A binder for this site faces a mixed chemical problem: acidic, basic and oily side chains lie close together on helices and the loops between them. The target is a DUF222 domain-containing protein from Prauserella shujinwangii, possibly just one domain of it.

Target: MTEGSGDAELLTSILEHHLAIRRLEDLRLALIAEIDREGVARQAGYPGTVELVMDLLLLDRRQARRVVAEARDRAPLGAEHRGTSGRDP

Starting antibody Fv: VH: EVQLVESGGGLVQPGGSLRLSCATSGFTFNIPKMSWVRQPPGKALEWLGFIILSAPGETTEYSASVKGRFSISRDNSQSILYLQMNTLRAEDSATYYCARGYPGRGNLAYWGQGTSVTVSS VL: DIVMTQSPSSLAVSAGEKVTMSCKSSQSLYSEDDDGNALAWYQQKPGQSPKLLIYWASTRYSGVPDRFTGSGSGTDFTLTINGVQAEDLAVYYCKQSYDLLTFGGGTKLELK

Here is the predicted structure of the unmutated complex.
Amino acid sequence: MTEGSGDAELLTSILEHHLAIRRLEDLRLALIAEIDREGVARQAGYPGTVELVMDLLLLDRRQARRVVAEARDRAPLGAEHRGTSGRDP
Amino acid sequence: EVQLVESGGGLVQPGGSLRLSCATSGFTFNIPKMSWVRQPPGKALEWLGFIILSAPGETTEYSASVKGRFSISRDNSQSILYLQMNTLRAEDSATYYCARGYPGRGNLAYWGQGTSVTVSS
Amino acid sequence: DIVMTQSPSSLAVSAGEKVTMSCKSSQSLYSEDDDGNALAWYQQKPGQSPKLLIYWASTRYSGVPDRFTGSGSGTDFTLTINGVQAEDLAVYYCKQSYDLLTFGGGTKLELK
């Protein structure tokens, strides 16, 4: 019998939530990269993806620039499926 | 294309109430900040308030001139923005515009044509 | 509340002339978080809704002719029209969006 088995359950739960948050953040960045590549912001009447992300995520301009830059950087090695699914630039 | 059309203006007595509507199309309605702006005849533009999506719901902010008397709401299923105006006064007589707030914070790139409100006994 | 003061209240010029109008705020509009001044200029032609001309003090909105130039920072801002045309007859408003939103009183441009 381990002392603090309730403590271990709390720590495990914290870790599981942390990992889930990381997965959701990665998905959100991938979605932002998709809308950037497809020009969704301009279609919706925004000057660009940064301005759309400011409204979408309620971020200031510095934060939105960082998020969009991160999204763009994450795409390079995974880009072949976007290019081979009938989409040329 | 982005479209905004205000309606519901008219003649109302002092102390009365009126609800304005702004029908929208051509964008995902609940993402952009939406604002109401008025303009008394021959006078300057006056921002009244905005509504934004926020966790866990929606946040509204108002100018001091209308806070407590006016309220902004929206129906996301119909893409309609509302302005409820209570305790109306003669100085509330104006053309009322809805506007979509971008590019960037608080910039109003898309405007409706306006609806006229006259408060007179 | 941030007070926005525009001057002059009106002016009349001949077509082709350069026009300068002033907008002053009661406090700085520079947002460190946004790396920019939260100041915009709007044009309102007679009988029409306002149109966005300039945002972030100096960035022209899409479709705005390059004869329109915004400048300034902090509390002092200027809209310049280089070579006024008949279609520029309007009232021009500045607006801060640093803390909520406040419009200036407007500058009416007339052509002789």

Every structure and outcome here is computed, not measured. HC and LC mark the binder's heavy and light chains, each numbered sequentially. Each round is compared with the parent sequence, the best design up to that point.

## Round 1: HC 53

Q: HC L53, in CDR-H2, only grazes target L58. True or false: HC L53->N strengthens predicted binding.

A: True, predicted binding improves, and this becomes the parent sequence. Asparagine grazes L58 just as leucine does, so the contacts leave the gain unexplained.

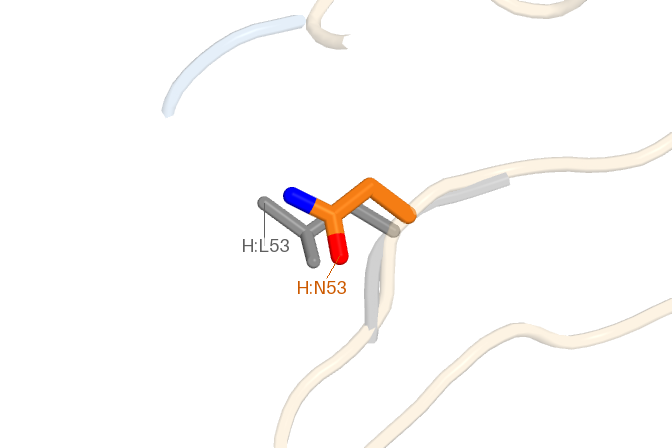
HC L53->N, with no target residue near enough to draw; close-ups show old side chains in gray, new ones in orange and target residues in blue. Dashes in these pictures mark polar contacts in a single prediction; the text counts only contacts that most of the models share.

## Round 2: LC 35

Q: LC D35, in CDR-L1, forms salt bridges with target R62 and R65 and a backbone hydrogen bond to R61. Would LC D35->G hurt binding?

A: Yes, it's predicted to hurt, and no reliable pose emerges. Glycine removes the carboxylate that probably anchors the loop to those arginines.

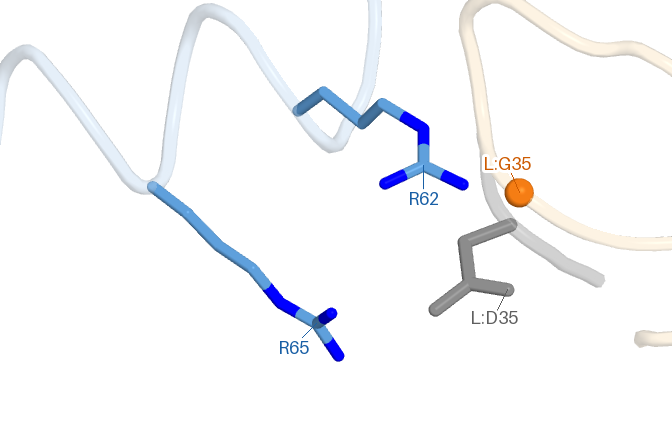
LC D35->G with target R62 and R65.

## Round 3: HC 110 and LC 55

Q: HC Y110, in CDR-H3, brushes target G45, and framework residue LC Y55 brushes target P47. If we introduced HC Y110->W/LC Y55->H, should we expect improvement?

A: No, expect a decline. The model cannot place this variant confidently, and either replacement could be responsible.

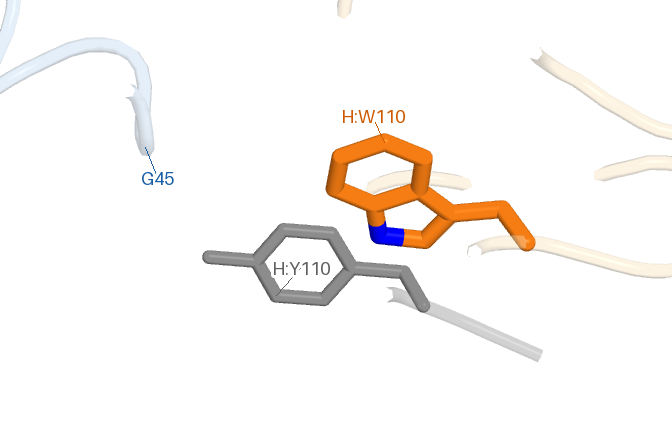
HC Y110->W with target G45.

## Round 4: LC 32 and 33

Q: In CDR-L1, LC E32 makes a salt bridge with target R62, while LC D33 rests against the like-charged target D60. True or false: LC E32->Q/D33->R strengthens predicted binding.

A: False; it is essentially unchanged, so the parent sequence stays. The salt bridge and the repulsion both vanish, perhaps cancelling out. Both positions keep their backbone hydrogen bonds to R62, which may matter more.

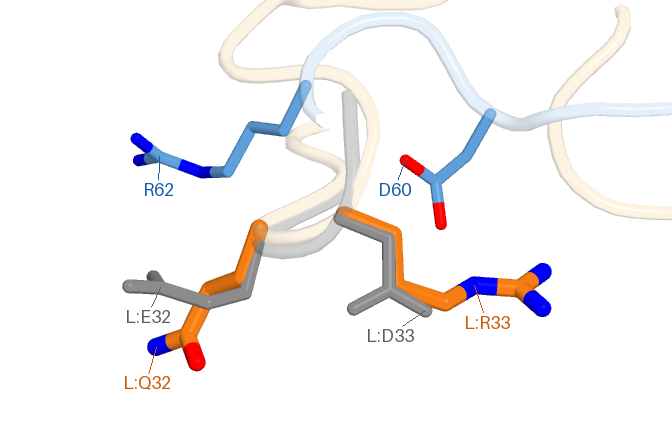
LC E32->Q/D33->R with target D60 and R62.

## Round 5: HC 32

Q: HC P32, in CDR-H1, lightly touches target Y46 and D55. Would HC P32->T hurt binding?

A: Yes, the prediction is weaker. Threonine reaches only Y46, and neighbouring HC I31 stops packing against D55. Proline's rigidity may hold this loop in position.

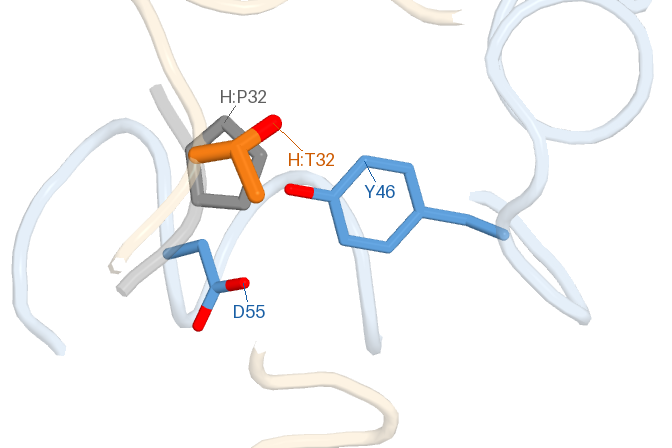
HC P32->T with target Y46 and D55.

## Round 6: HC 32 and 102

Q: HC P32 skims target Y46 and D55, and HC Y102, in CDR-H3, lies against target Y46 and P47. If we introduced HC P32->R/Y102->H, should we expect improvement?

A: No, expect a steep decline, with no dependable pose. Losing proline's stiffness may contribute again, but the two effects cannot be separated.

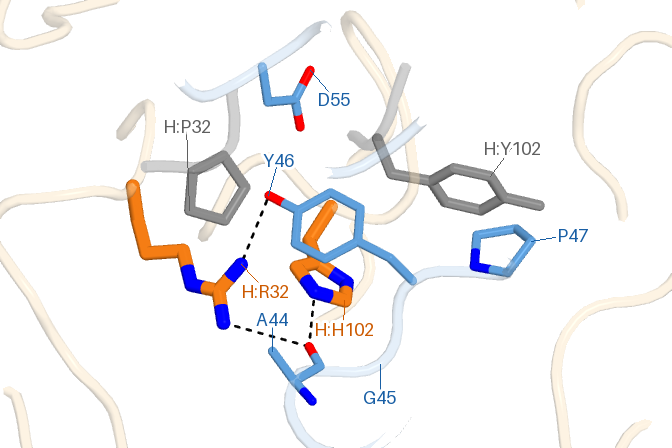
HC P32->R/Y102->H with target G45, Y46, P47 and D55.

## Round 7: HC 100

Q: HC R100, in CDR-H3, hydrogen-bonds to the backbone of target A44. True or false: HC R100->L strengthens predicted binding.

A: False; it gets weaker, and the pose becomes uncertain. Leucine's side chain cannot donate a hydrogen bond, which probably leaves a target carbonyl without its partner.

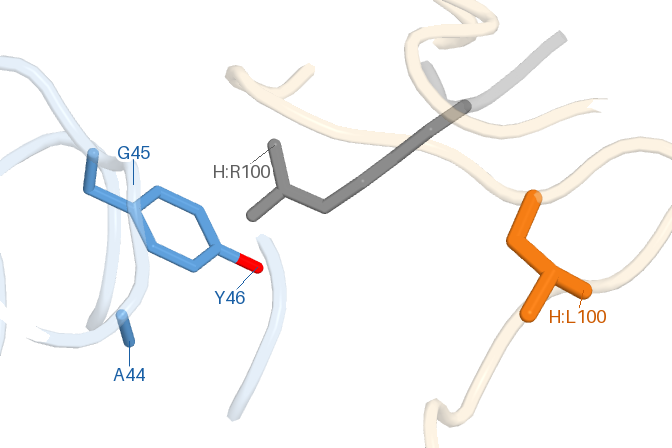
HC R100->L with target A44, G45 and Y46.

## Round 8: LC 55

Q: LC Y55 makes only marginal contact with target P47. Would LC Y55->L hurt binding?

A: Yes, it's predicted to hurt, and no convincing pose is found. So light a contact explains little; the tyrosine may instead support nearby binder loops.

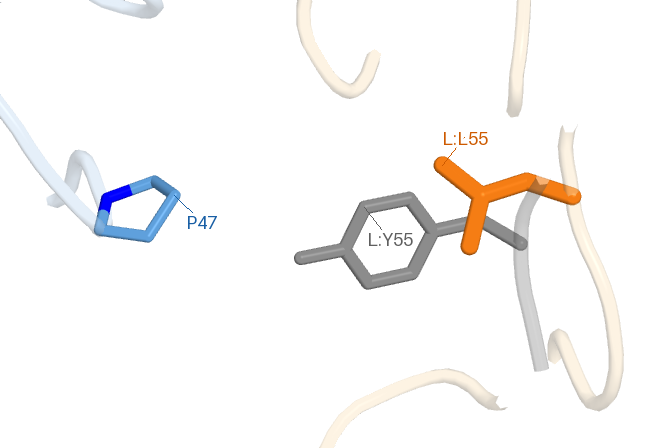
LC Y55->L with target P47.

## Round 9: HC 102 and 103

Q: In CDR-H3, HC Y102 sits against target Y46 and P47, and HC P103 against target E51. If we introduced HC Y102->K/P103->K, should we expect improvement?

A: No, expect a large decline, without a trustworthy pose. Although target E51 and D55 offer negative charge, two flexible lysines seem a poor substitute for rings that pack.

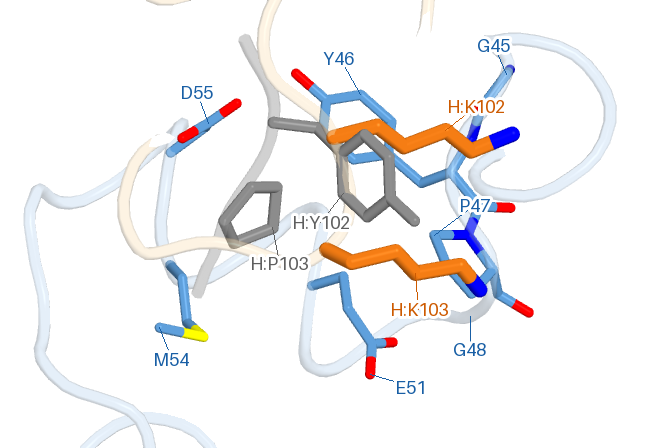
HC Y102->K/P103->K laid onto the parent sequence's pose, with target Y46, P47, E51 and D55.

## Round 10: HC 103

Q: HC P103 packs against target E51. True or false: HC P103->F strengthens predicted binding.

A: True, it improves, and the replacement is kept. Phenylalanine covers Y46, P47 and E51, and its backbone hydrogen-bonds to D55. Elsewhere, HC F29 gains target L52 and HC P32 gains D55 and L58, while HC I31 loses its packing and HC R100 its bond to A44. The broad ring probably helps by covering the tyrosine and proline surface.

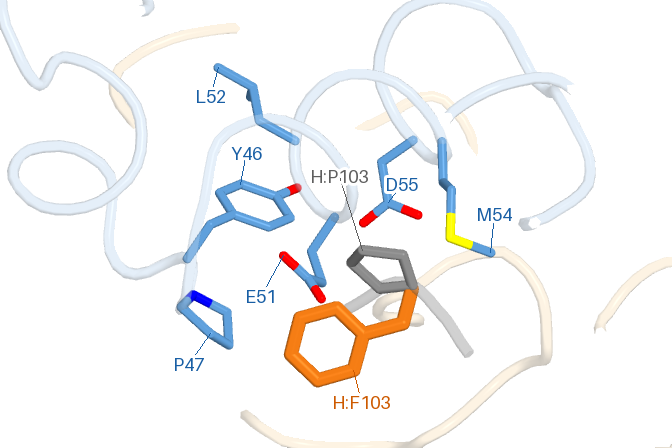
HC P103->F with target Y46, P47, E51 and D55.

## Round 11: HC 102

Q: HC Y102 now packs against target Y46 and hydrogen-bonds to the backbone of G45. Would HC Y102->G hurt binding?

A: No, it should help, according to the prediction, and it joins the parent sequence. Glycine merely skims Y46, P47, E51 and D55. However, HC I31 regains D55 and L56 and HC R100 regains A44, while the recent HC F29 and P32 contacts disappear. Glycine may let the loop settle beside its new aromatic neighbour.

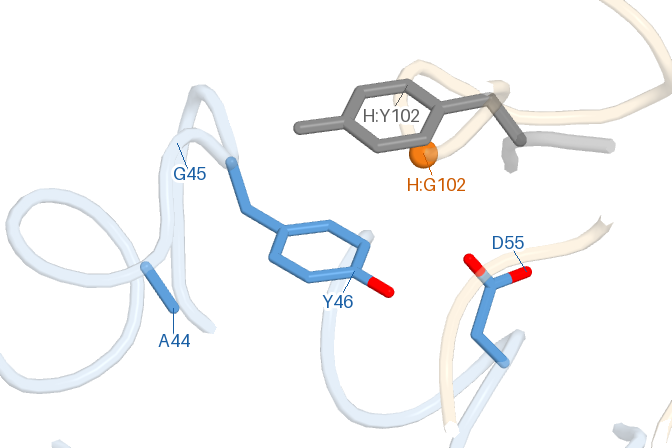
HC Y102->G with target G45, Y46 and D55.

## Round 12: LC 33

Q: LC D33 touches target D60 despite their shared charge, and bonds backbone to backbone with R62. If we introduced LC D33->N, should we expect improvement?

A: No, expect no meaningful change; aspartate stays. Asparagine removes the repulsion and keeps both contacts. Together with round 4, this suggests that charge matters little here.

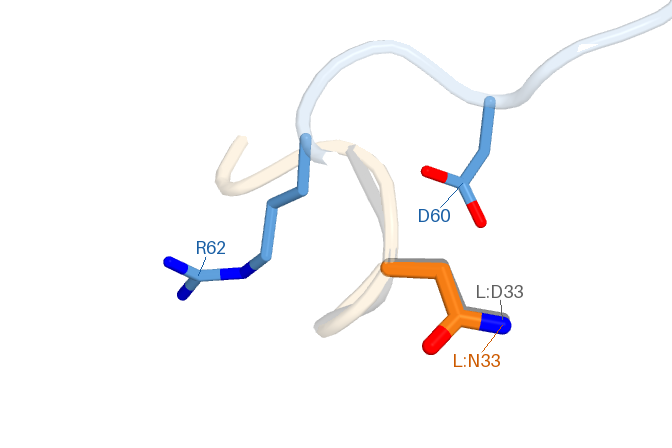
LC D33->N with target D60 and R62.

## Round 13: HC 102 and 104

Q: In CDR-H3, HC G102 skims target Y46, P47, E51 and D55, and HC G104 skims E51 and M54. True or false: HC G102->N/G104->A strengthens predicted binding.

A: False; it weakens despite new contacts. Asparagine bonds to the G45 backbone and packs against Y46, alanine meets M54 and bonds through its backbone to D55, and HC F103 gains E51. HC R100, though, loses a bond to G45. The loop may need the freedom of one or both glycines.

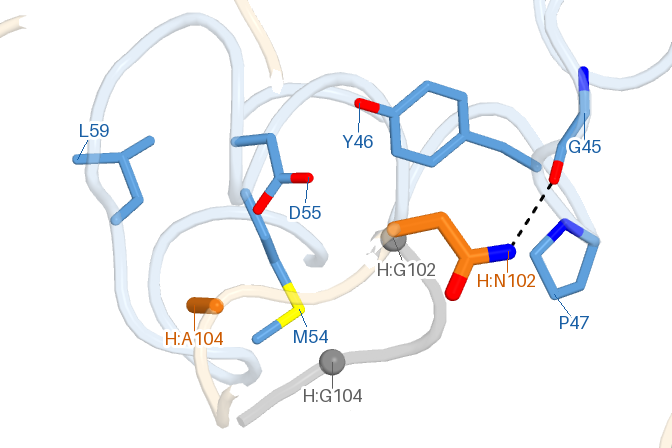
HC G102->N/G104->A with target G45, Y46, M54 and D55.

## Round 14: HC 103 and LC 56

Q: HC F103 rests on target P47, and LC W56, in CDR-L2, on target R61. Would HC F103->Y/LC W56->Y hurt binding?

A: No, it's predicted to help, and both replacements carry forward. HC Y103 covers Y46 as well as P47, while LC Y56 keeps the R61 contact. The wider packing may help, but neither replacement is tested alone.

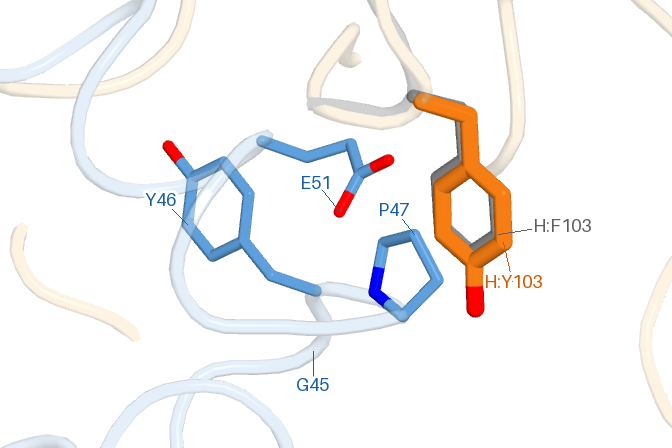
HC F103->Y with target G45, Y46, P47 and E51.

## Round 15: HC 102

Q: HC G102 lies lightly against target Y46, P47, E51 and D55. If we introduced HC G102->N alone, should we expect improvement?

A: No, expect a sharp decline. Asparagine keeps only a faint contact with D55. As with tyrosine in round 11, a side chain here seems to hinder the loop when position 103 is aromatic.

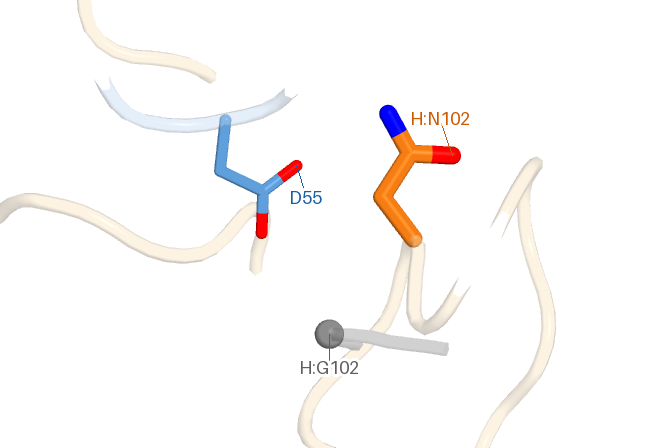
HC G102->N with target D55, the old binder laid onto the new pose.

## Round 16: HC 104 and LC 32

Q: HC G104 brushes target E51 and M54, and LC E32 now holds target R62 only by a backbone hydrogen bond. True or false: HC G104->S/LC E32->G strengthens predicted binding.

A: False; it gets much weaker. Serine brushes only M54, LC G32 keeps the backbone bond, and HC R100 gains packing against Y46. These small shifts do not explain the drop. Crowding in CDR-H3 or a looser CDR-L1 could each contribute.

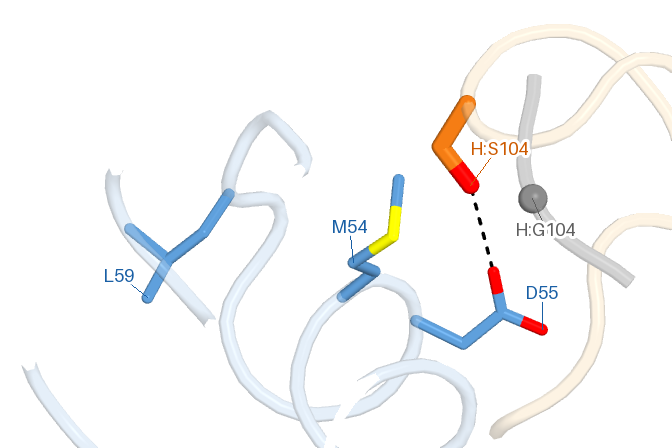
HC G104->S with target M54, D55 and L59, the old binder laid onto the new pose.

## What the target asks for

The best design comes from round 14 and carries HC L53->N/Y102->G/P103->Y and LC W56->Y. It is predicted to bind far better than the start, with moderate confidence in the interface.

Final sequence: VH: EVQLVESGGGLVQPGGSLRLSCATSGFTFNIPKMSWVRQPPGKALEWLGFIINSAPGETTEYSASVKGRFSISRDNSQSILYLQMNTLRAEDSATYYCARGGYGRGNLAYWGQGTSVTVSS VL: DIVMTQSPSSLAVSAGEKVTMSCKSSQSLYSEDDDGNALAWYQQKPGQSPKLLIYYASTRYSGVPDRFTGSGSGTDFTLTINGVQAEDLAVYYCKQSYDLLTFGGGTKLELK

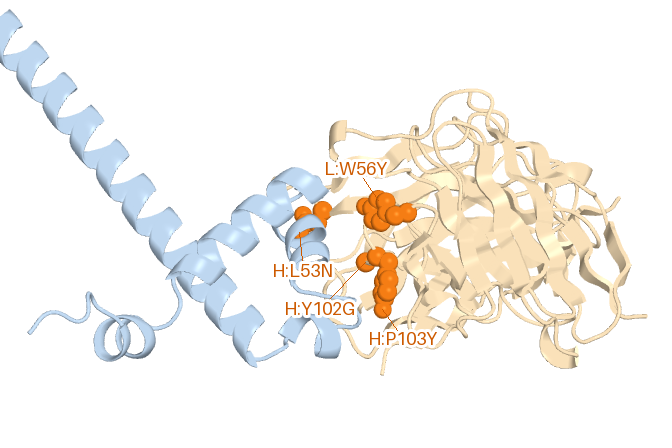
The final complex, with the target pale blue, the binder pale orange and side chains that differ from the start as orange spheres.

On the heavy chain, the predictions favor an aromatic ring at 103 over target Y46 and P47, with glycine beside it at 102. They favor arginine at 100, bonding to the A44 and G45 backbone, and proline at 32, which appears to position HC I31 against target D55. Asparagine is preferred to leucine at 53, for unclear reasons. HC G104 and Y110 are safest kept, though each is only tested alongside another replacement.

On the light chain, they favor aspartate at 35, facing target R62 and R65, and tyrosine at 55. An aromatic at 56 packs against R61, and the backbone of positions 32 to 35 bonds to R61 and R62, with little concern for the charge at 33.

The predictions argue against removing the HC R100 or LC D35 side chains, placing paired lysines in CDR-H3, or replacing its glycines merely to add contacts.